The target was a bacterial nucleotidyltransferase domain protein, possibly a single domain of a larger chain. Its binding site ran along one face of a helix, from a basic end to a more hydrophobic and acidic one, and continued over neighbouring strands and an acidic loop.

Target sequence: MKNKQIKNKKLKSLLPKIENRIRTTFGSKVLKIILFGSYARGDYNSESDVDIFVLINDNNLRKYRKDRVKIITEFLESNNLLLSIRIITADNFSTYKDVIPFYQNVMSQGITLYG

Starting binder, a 123-residue nanobody: DVQLVESGGGLVQPGGSLRLSCAASGFTFSSYSMGWFRQAPGKEREFIGAIYYKGGITFYAISEKGRFTISRDNSKNTLYLQMNSLRPEDTAVYYCAKLKEGISKFEEDYDYWGQGTLVTVSS

Predicted starting complex, target first:
């Protein structure tokens, strides 16, 4: 499989911090963190948000929503970078991965940051 | 009680402009980020954009670039949406919404919503 590279140098330097902040904030139930969307494809522009897919082994997603907003706000304030963090349960992903085009595209076109 | 009341919707011809207002009460308006969403008939509600409570920073869905402008007037507790170059596909009910905290494009992060104002773009 051909390795994808992140063209944006600022984002490339920040991705370890983004990945670490998500893992330390959401905790040990995080299974995967994947960069997808225009920054993963390389067709981003200055107004593009940064699309992050988080696969989590927890069916109660409500407890992560406040922390997600906190992370988004921190990177906006500190780095002028708008994150779009999508949280998907492991159960939902395993059930629908072969039929939902979004899940297939994230797995084939995304860049794994963790997991 | 938090209340958000949209106004300014109506019938407009393609290529026209319309300014929506959202009057806010029941909370400290200047301390919260605000967003605009819309829902066309038979479609899911979609994000238009949001305005951060610090410094007037705005974010828009990519599909709306350059046509829509979000602003706020904290002295009037009012959020605005300026819509230009309107097209028939902009026909929808438009909603303003208040964020719980921070900023987000995800509707589950908004805790209060207006009743909506209808915009119809037709010749």
């Amino acid at each position: 499989m051909k390795n994808k590279q992140i063209k944006n140098k600022k984002l490339k330097s920040l991705l370890p911090k983004i990945e670490n902040r998500i893992r330390t904030t959401f905790g040990s139930k995080v299974l995967k963190i994947i960069l997808f969307g225009s920054y993963a494809r390389g067709d981003y522009n200055s107004e593009s948000d940064v699309d992050i897919f988080v696969l989590i082994n927890d069916n109660n997603l409500r407890k992560y929503r406040k922390d997600r907003v906190k992370i988004i706000t921190e990177f906006l304030e500190s780095n002028n970078l708008l994150l779009s963090i999508r949280i998907i349960t492991a159960d939902n992903f395993s059930t629908y991965k072969d039929v939902i085009p979004f899940y297939q595209n994230v797995m084939s076109q995304g860049i794994t940051l963790y997991g | 009680d938090v209340q958000l009341v949209e106004s300014g919707g109506g019938l407009v011809q393609p290529g026209g402009s319309l300014r929506l207002s959202c009057a806010a009460s029941g909370f400290t308006f200047s301390s919260y980020s605000m967003g605009w969403f819309r829902q066309a008939p038979g479609k899911e509600r979609e994000f238009i954009g949001a305005i951060y409570y610090k410094g007037g920073i705005t974010f828009y869905a990519i599909s709306e670039k350059g046509r829509f402008t979000i602003s706020r007037d904290n002295s009037k507790n009012t959020l605005y949406l300026q819509m230009n170059s309107l097209r028939p596909e902009d026909t929808a009910v438009y909603y303003c919404a208040k964020l719980k905290e921070g900023i987000s494009k995800f509707e589950e992060d908004y805790d209060y919503w207006g009743q909506g104002t209808l915009v119809t773009v037709s010749s």

All structures and binding outcomes here were computed, and none was measured at the bench. Residues are numbered sequentially along each chain, not by an antibody scheme, and every substitution was in the binder.

In the starting design, the first baseline, the nanobody's CDR2 loop lay against target Thr73, Leu76, Glu77 and Leu82. Its CDR3 loop reached from the basic patch at target Arg65 and Arg68 across to Asp49 and the strand carrying Ser84 and Arg86.

In trial 1, under Lys105Arg + Glu108Lys, the predicted interface became much weaker. Binder Lys105 had formed a salt bridge with target Asp49 and a hydrogen bond to Ser84, while binder Glu108 had paired with target Arg68. The variant could not be placed reliably. Reversing a charge beside target Arg65 and Arg68 was a likely cost, though the bulkier arginine near target Arg86 could also have contributed.

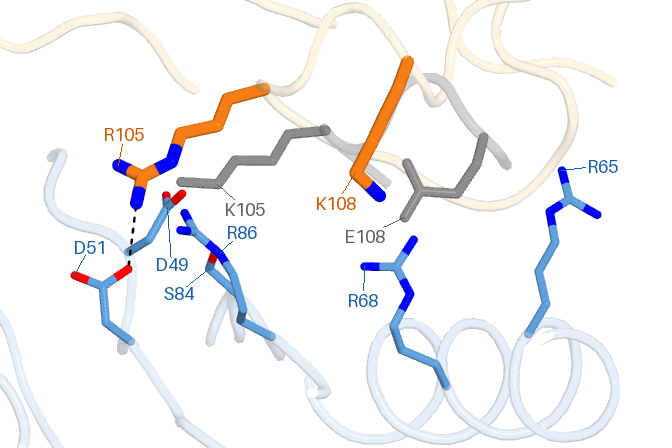
Lys105Arg + Glu108Lys, with old side chains in gray, new ones in orange, and target residues including Asp49, Arg65, Arg68 and Arg86 in blue. Throughout, dashed lines are the polar contacts of just the one model drawn; the text counts only contacts that most of the models share.

The Phe59Leu + Gly102Leu variant of trial 2 was expected to bind less tightly than the baseline. Binder Phe59 had rested on target Leu82, and binder Gly102 had only grazed target Val69 and Thr73. With no trustworthy pose, the loss of the aromatic ring could not be separated from the added bulk beside the helix.

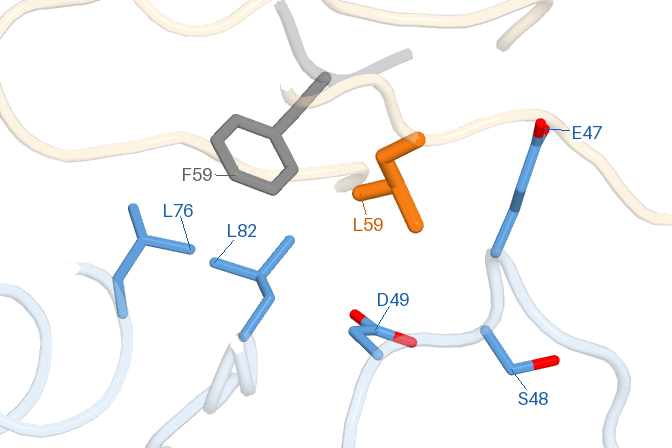
Phe59Leu beside target Glu47, Ser48, Asp49, Leu76 and Leu82.

Trial 3 tried Glu101Tyr + Asp109Gln, and modelled binding dropped sharply. Binder Glu101 had leaned on target Lys66, and binder Asp109 had made a salt bridge to target Arg68 while touching Val69. The new arrangement was uncertain, but removing these acids probably left CDR3 poorly matched to the basic end of the helix.

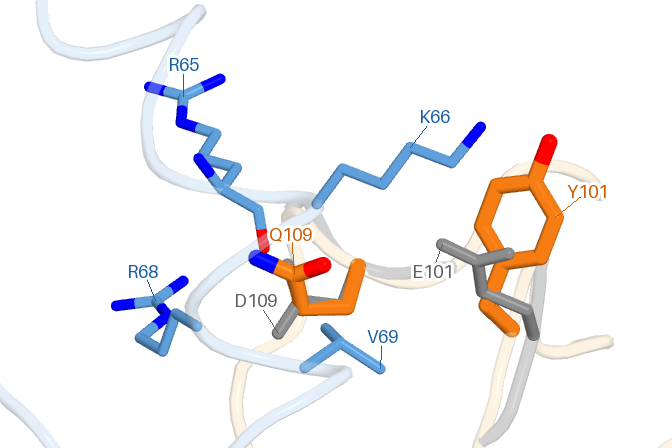
Glu101Tyr + Asp109Gln laid onto the earlier design's pose, with target Arg65, Lys66, Arg68 and Val69.

For Tyr52Ile + Glu101Tyr, in trial 4, predicted affinity fell far below the baseline. Binder Tyr52 had packed along target Thr73, Leu76 and Glu77 and hydrogen-bonded to that glutamate, which an isoleucine side chain cannot do. No dependable pose emerged, and the tyrosine at binder position 101 may have shared the blame.

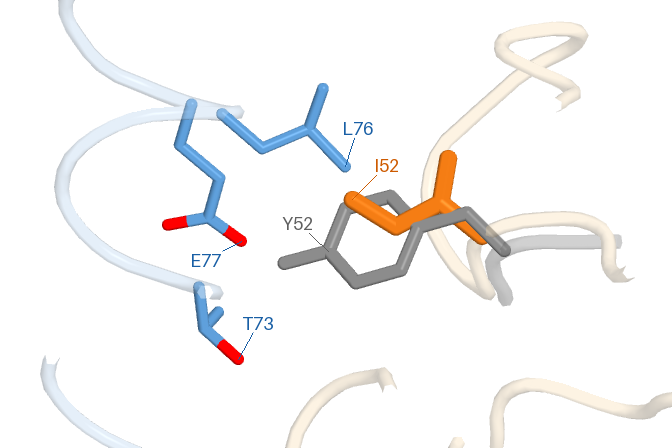
Tyr52Ile next to target Thr73, Leu76 and Glu77.

Under Phe106Asp, in trial 5, the computed interface became weaker. The binder's phenyl ring had covered target Arg68, Ser84, Ile85 and Arg86. An acid might seem a natural partner for those arginines, yet the variant found no clear binding position. I would infer that this spot favored a flat packing surface over a complementary charge.

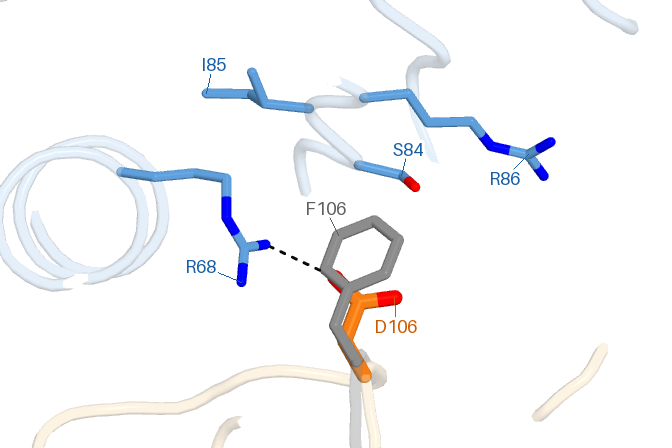
Phe106Asp among target Arg68, Ser84, Ile85 and Arg86.

The Tyr52Ala + Phe59Arg variant of trial 6 was predicted to bind far less tightly than the baseline. Alanine removed the ring and hydroxyl that had met target Leu76 and Glu77, and arginine put a charge where phenylalanine had met target Leu82. Either could have undermined the CDR2 contact, although the variant's placement was too uncertain to show how.

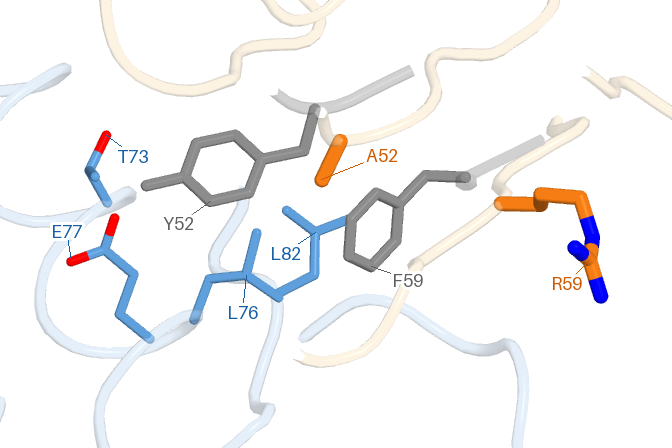
Tyr52Ala + Phe59Arg with target Thr73, Leu76, Glu77 and Leu82.

Trial 7 tried Glu101Gln + Phe106Thr, and computed binding dropped steeply. The first substitution neutralized an acid beside target Lys66, and the second left a small branched side chain where a ring had spanned target Ser84 to Arg86. The pose was again unresolved. The result agreed with trial 5 on the value of the ring, without isolating it.

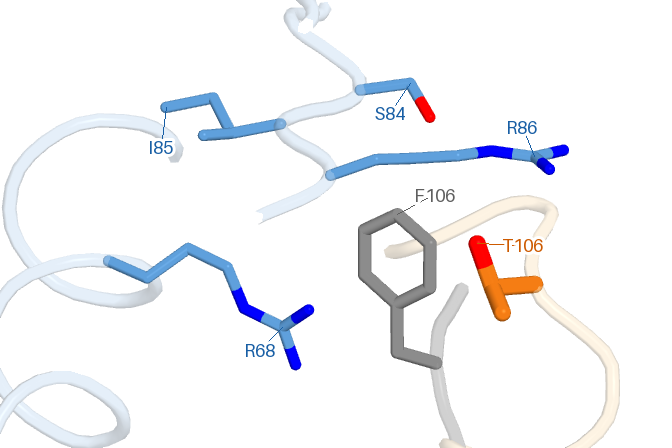
Phe106Thr facing target Arg68, Ser84, Ile85 and Arg86.

For Lys105Tyr, in trial 8, predicted affinity fell relative to the baseline. Tyrosine removed a positive charge from the vicinity of target Arg86, but it also gave up the salt bridge to target Asp49. No reliable new contacts could be read, though the outcome suggested that the attraction had outweighed the repulsion.

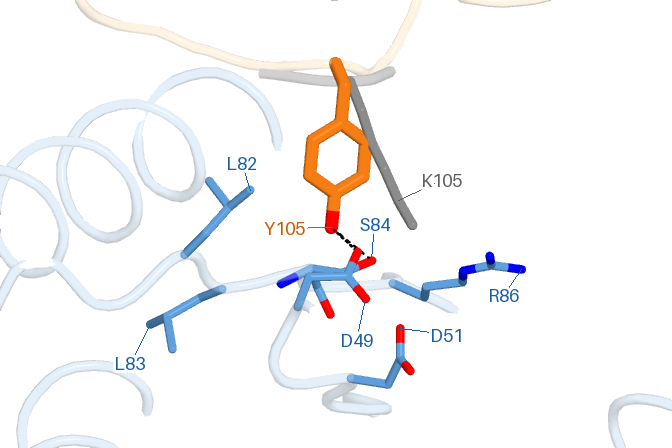
Lys105Tyr near target Asp49, Asp51, Ser84 and Arg86.

In trial 9, under Tyr52Arg + Gly102Ala, the modelled interface became much weaker. Arginine could in principle have paired with target Glu77, but no convincing complex appeared. It may have been a poor substitute for tyrosine's packing along the helix, and any effect of the alanine near target Val69 remained unknown.

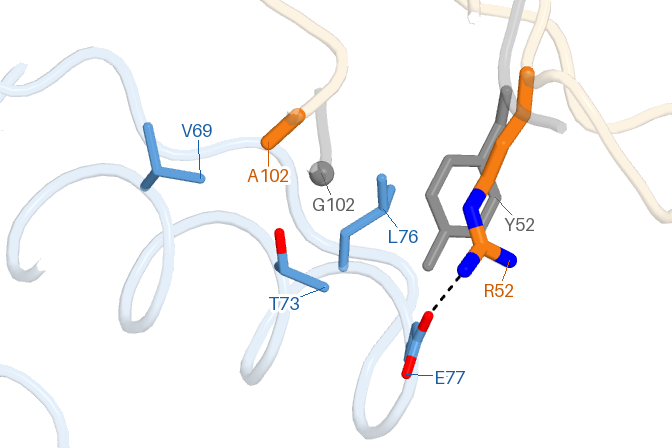
Tyr52Arg + Gly102Ala along target Val69, Thr73, Leu76 and Glu77.

The Lys105Ile + Glu108Asp variant of trial 10 was expected to bind much less tightly than the baseline. Isoleucine could reproduce neither the lysine's salt bridge to target Asp49 nor its hydrogen bond to Ser84. Aspartate kept the charge facing target Arg68, but with shorter reach. Both were plausible costs, with no settled pose to distinguish them.

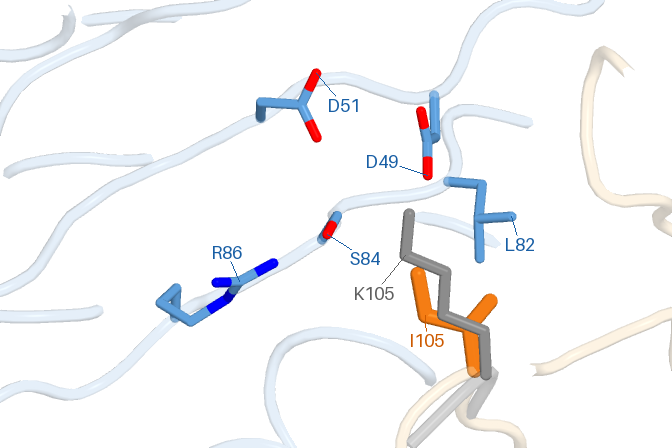
Lys105Ile beside target Asp49, Asp51, Leu82, Ser84 and Arg86.

Trial 11 tried Glu101Asp + Gly102Leu, and predicted binding rose. Where the glutamate had leaned on target Lys66, binder Asp101 formed a salt bridge with target Arg65 and touched Val69, against which binder Leu102 also packed. Elsewhere, binder Ile57 met target Leu76 and binder Tyr60 met target Glu47. There were apparent costs too: binder Tyr52 and the Ile103 backbone let go of target Thr73, binder Phe106 left target Arg68, and binder Lys100 approached the like-charged target Arg65.

Gly102Leu had also been part of the losing pair in trial 2, so its companion evidently mattered, and neither substitution could take sole credit. Both were carried into the new baseline.

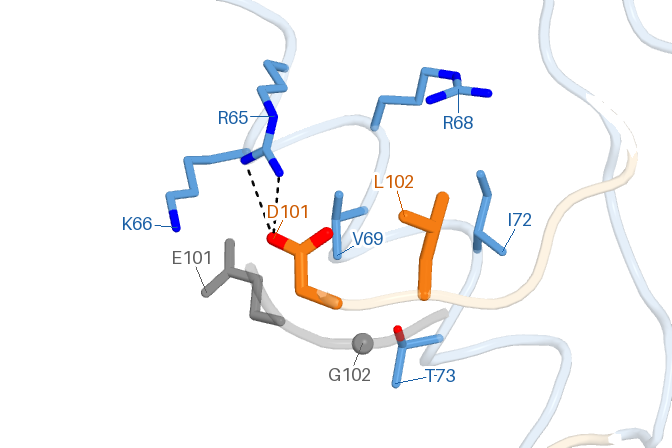
Glu101Asp + Gly102Leu with target Arg65, Lys66, Val69 and Thr73.

For Gly55Lys + Ile103Met, in trial 12, computed affinity rose above that baseline. Binder Gly55 had made no lasting contact, whereas lysine hydrogen-bonded to the backbone of target Glu77. Binder Ile103 had only brushed target Ile72, Leu76 and Leu82, while the longer, flexible methionine settled onto the leucines. Binder Thr58 also gained a hydrogen bond to target Glu47, and binder Phe59 reached target Ser48. Extra reach plausibly helped at either substituted position, and the pair joined the baseline.

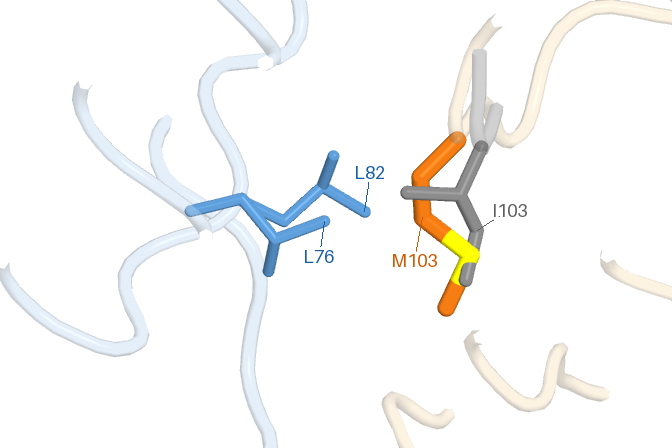
Ile103Met beside target Leu76 and Leu82.

Under Met103Pro, in trial 13, the predicted interface became weaker. Proline still touched target Leu76 and Leu82, and new contacts linked binder Lys55 to target Asn80 and binder Leu102 to target Ile72. However, binder Asp101 lost its salt bridge to target Arg65, and binder Ile57 and Phe59 came away from target Leu76 and Ser48, respectively. Proline's constrained backbone may have shifted how the loops sat, and methionine stayed.

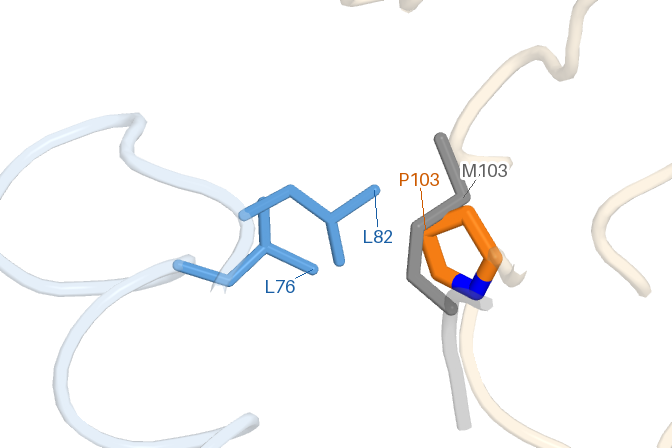
Met103Pro beside target Leu76 and Leu82.

The Asp101Glu + Leu102Phe variant of trial 14 was modelled as binding less tightly than the baseline. Phenylalanine kept the contact with target Val69 and extended to Ile72, but glutamate held neither of the aspartate's partners, target Arg65 and Val69. Binder Ile57 also lost target Leu76. The added packing apparently did not cover those losses, whichever substitution caused them.

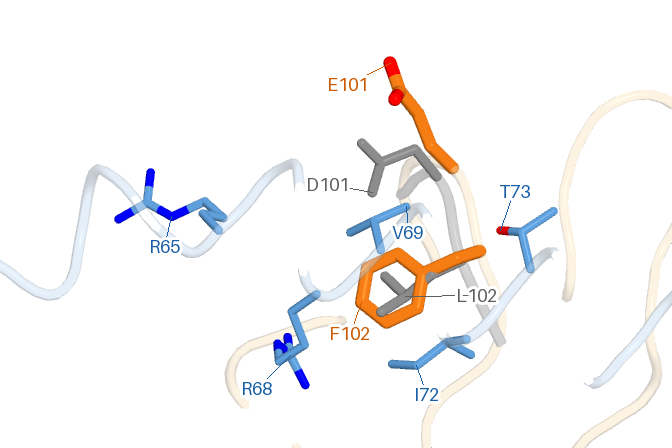
Asp101Glu + Leu102Phe with target Arg65, Val69 and Ile72.

Trial 15 tried Thr58Ser, and modelled binding rose. Threonine had hydrogen-bonded to target Glu47, which serine scarcely reached, and binder Phe59 lost its contact with target Ser48. Meanwhile binder Lys55 gained a hydrogen bond to target Asn80. Removing the methyl group may have let CDR2 settle differently, but the contacts did not really explain the gain. Ser58 became part of the baseline.

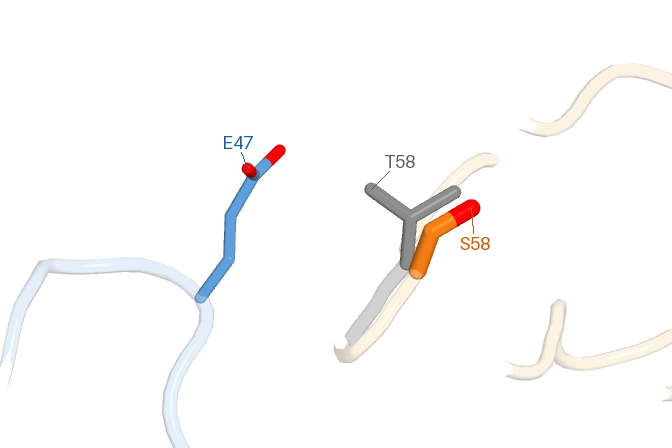
Thr58Ser next to target Glu47.

For Ile57Val + Asp109Arg, in trial 16, predicted affinity fell a long way, and the variant had no well-defined pose. Valine shortened a side chain that had lain on target Leu76 and Asn80, while arginine put a like charge in place of the acid paired with target Arg68. I would suspect the charge reversal most, though it was never tested alone.

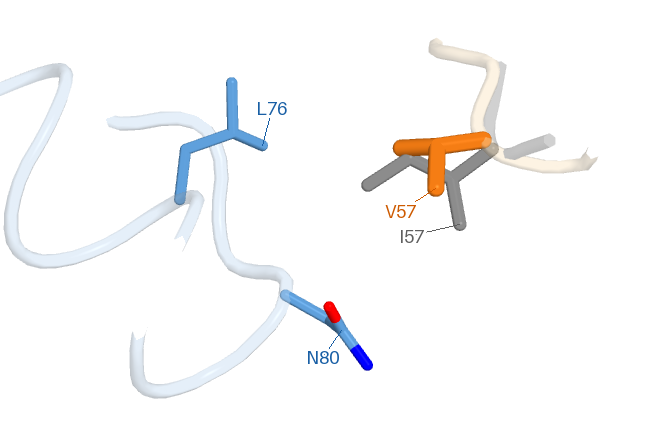
Ile57Val laid onto the earlier design's pose, with target Leu76 and Asn80.

In trial 17, under Ile57Tyr, the computed interface became weaker. Tyrosine lay against target Leu76 and Asn80, as isoleucine had, but the hydrogen bond from binder Lys55 to target Asn80 disappeared. The larger ring seemed to disturb a neighbour without finding any new partner of its own.

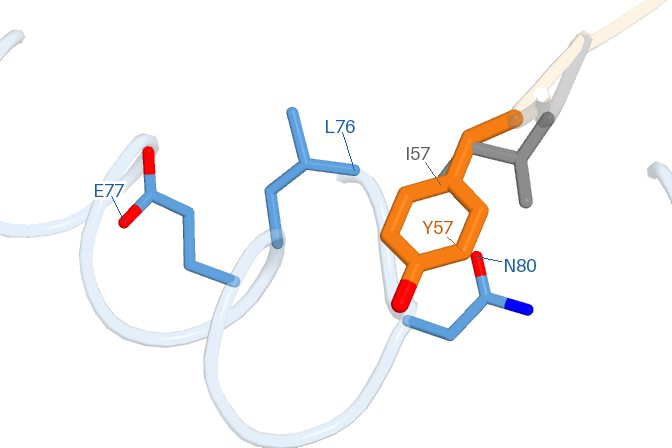
Ile57Tyr near target Leu76, Glu77 and Asn80.

The Lys55Gly + Asp101Glu variant of trial 18 was predicted to bind far less tightly than the baseline. Glycine gave up the lysine's hydrogen bonds to target Asn80 and the Glu77 backbone. This time glutamate kept the salt bridge to target Arg65 and the packing on Val69, and binder Phe59 gained contacts with target Ser48 and Asp49. That pointed to the missing lysine as the main cost, although Asp101Glu had also featured in the decline in trial 14.

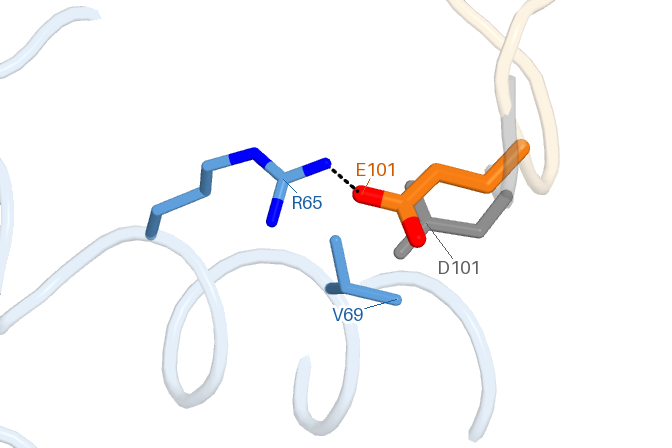
Asp101Glu facing target Arg65 and Val69.

Trial 19 tried Phe106Trp, and computed binding dropped sharply. Tryptophan rested on target Ser84 and Arg86, as phenylalanine had, and binder Ile62 gained a contact with target Asn45. The contacts did not account for so large a loss. Together with the aspartate and threonine variants, it suggested a surface particular about side-chain size and shape.

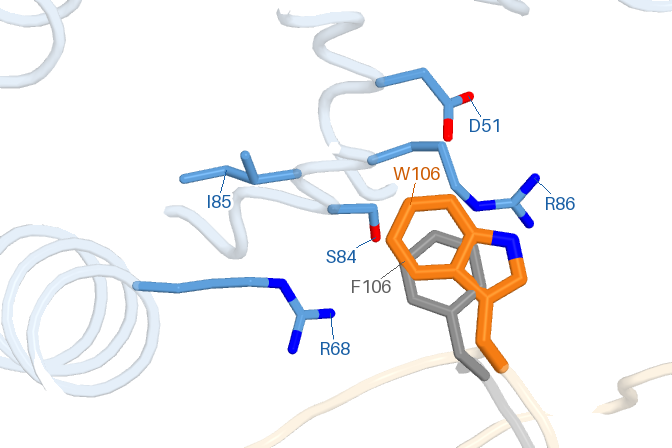
Phe106Trp among target Asp51, Arg68, Ser84, Ile85 and Arg86.

The best design overall came from trial 15 and carried Gly55Lys + Thr58Ser + Glu101Asp + Gly102Leu + Ile103Met. It was predicted to bind far better than the starting nanobody, with a confidently modelled interface.

Final sequence: DVQLVESGGGLVQPGGSLRLSCAASGFTFSSYSMGWFRQAPGKEREFIGAIYYKKGISFYAISEKGRFTISRDNSKNTLYLQMNSLRPEDTAVYYCAKLKDLMSKFEEDYDYWGQGTLVTVSS

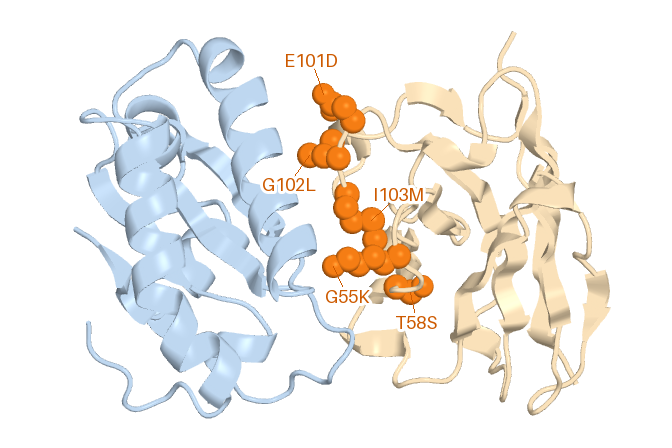
The whole final complex, with the target in pale blue, the binder in pale orange, and side chains that differ from the start as orange spheres.

In CDR3, the predictions favored charges matched to each part of the site, with hydrophobic packing between them. Binder Asp101 and Asp109 paired with target Arg65 and Arg68, respectively, while binder Lys105 bridged target Asp49 and Asp51. Medium-sized nonpolar side chains suited the middle, with binder Leu102 on target Val69 and binder Met103 on target Leu76 and Leu82. Against target Ser84 and Arg86, binder Phe106 fared better than every replacement tried.

In CDR2, they favored binder Tyr52, Lys54 and Lys55 as polar partners for target Glu77, with Lys55 also reaching target Asn80. Binder Ile57 and Phe59 covered the leucine-rich surface around target Leu76, and serine was preferred to threonine at binder position 58. Framework residues Tyr60 and Ile62 extended the interface to target Glu47 and Tyr44.

The predictions disfavored tyrosine at binder positions 57 and 105, proline at 103, and aspartate or tryptophan at 106, each tested alone. On the less direct evidence of paired substitutions, they also argued against removing the aromatic rings at binder positions 52 and 59, or placing positive charges at 108 and 109 opposite the target's arginines.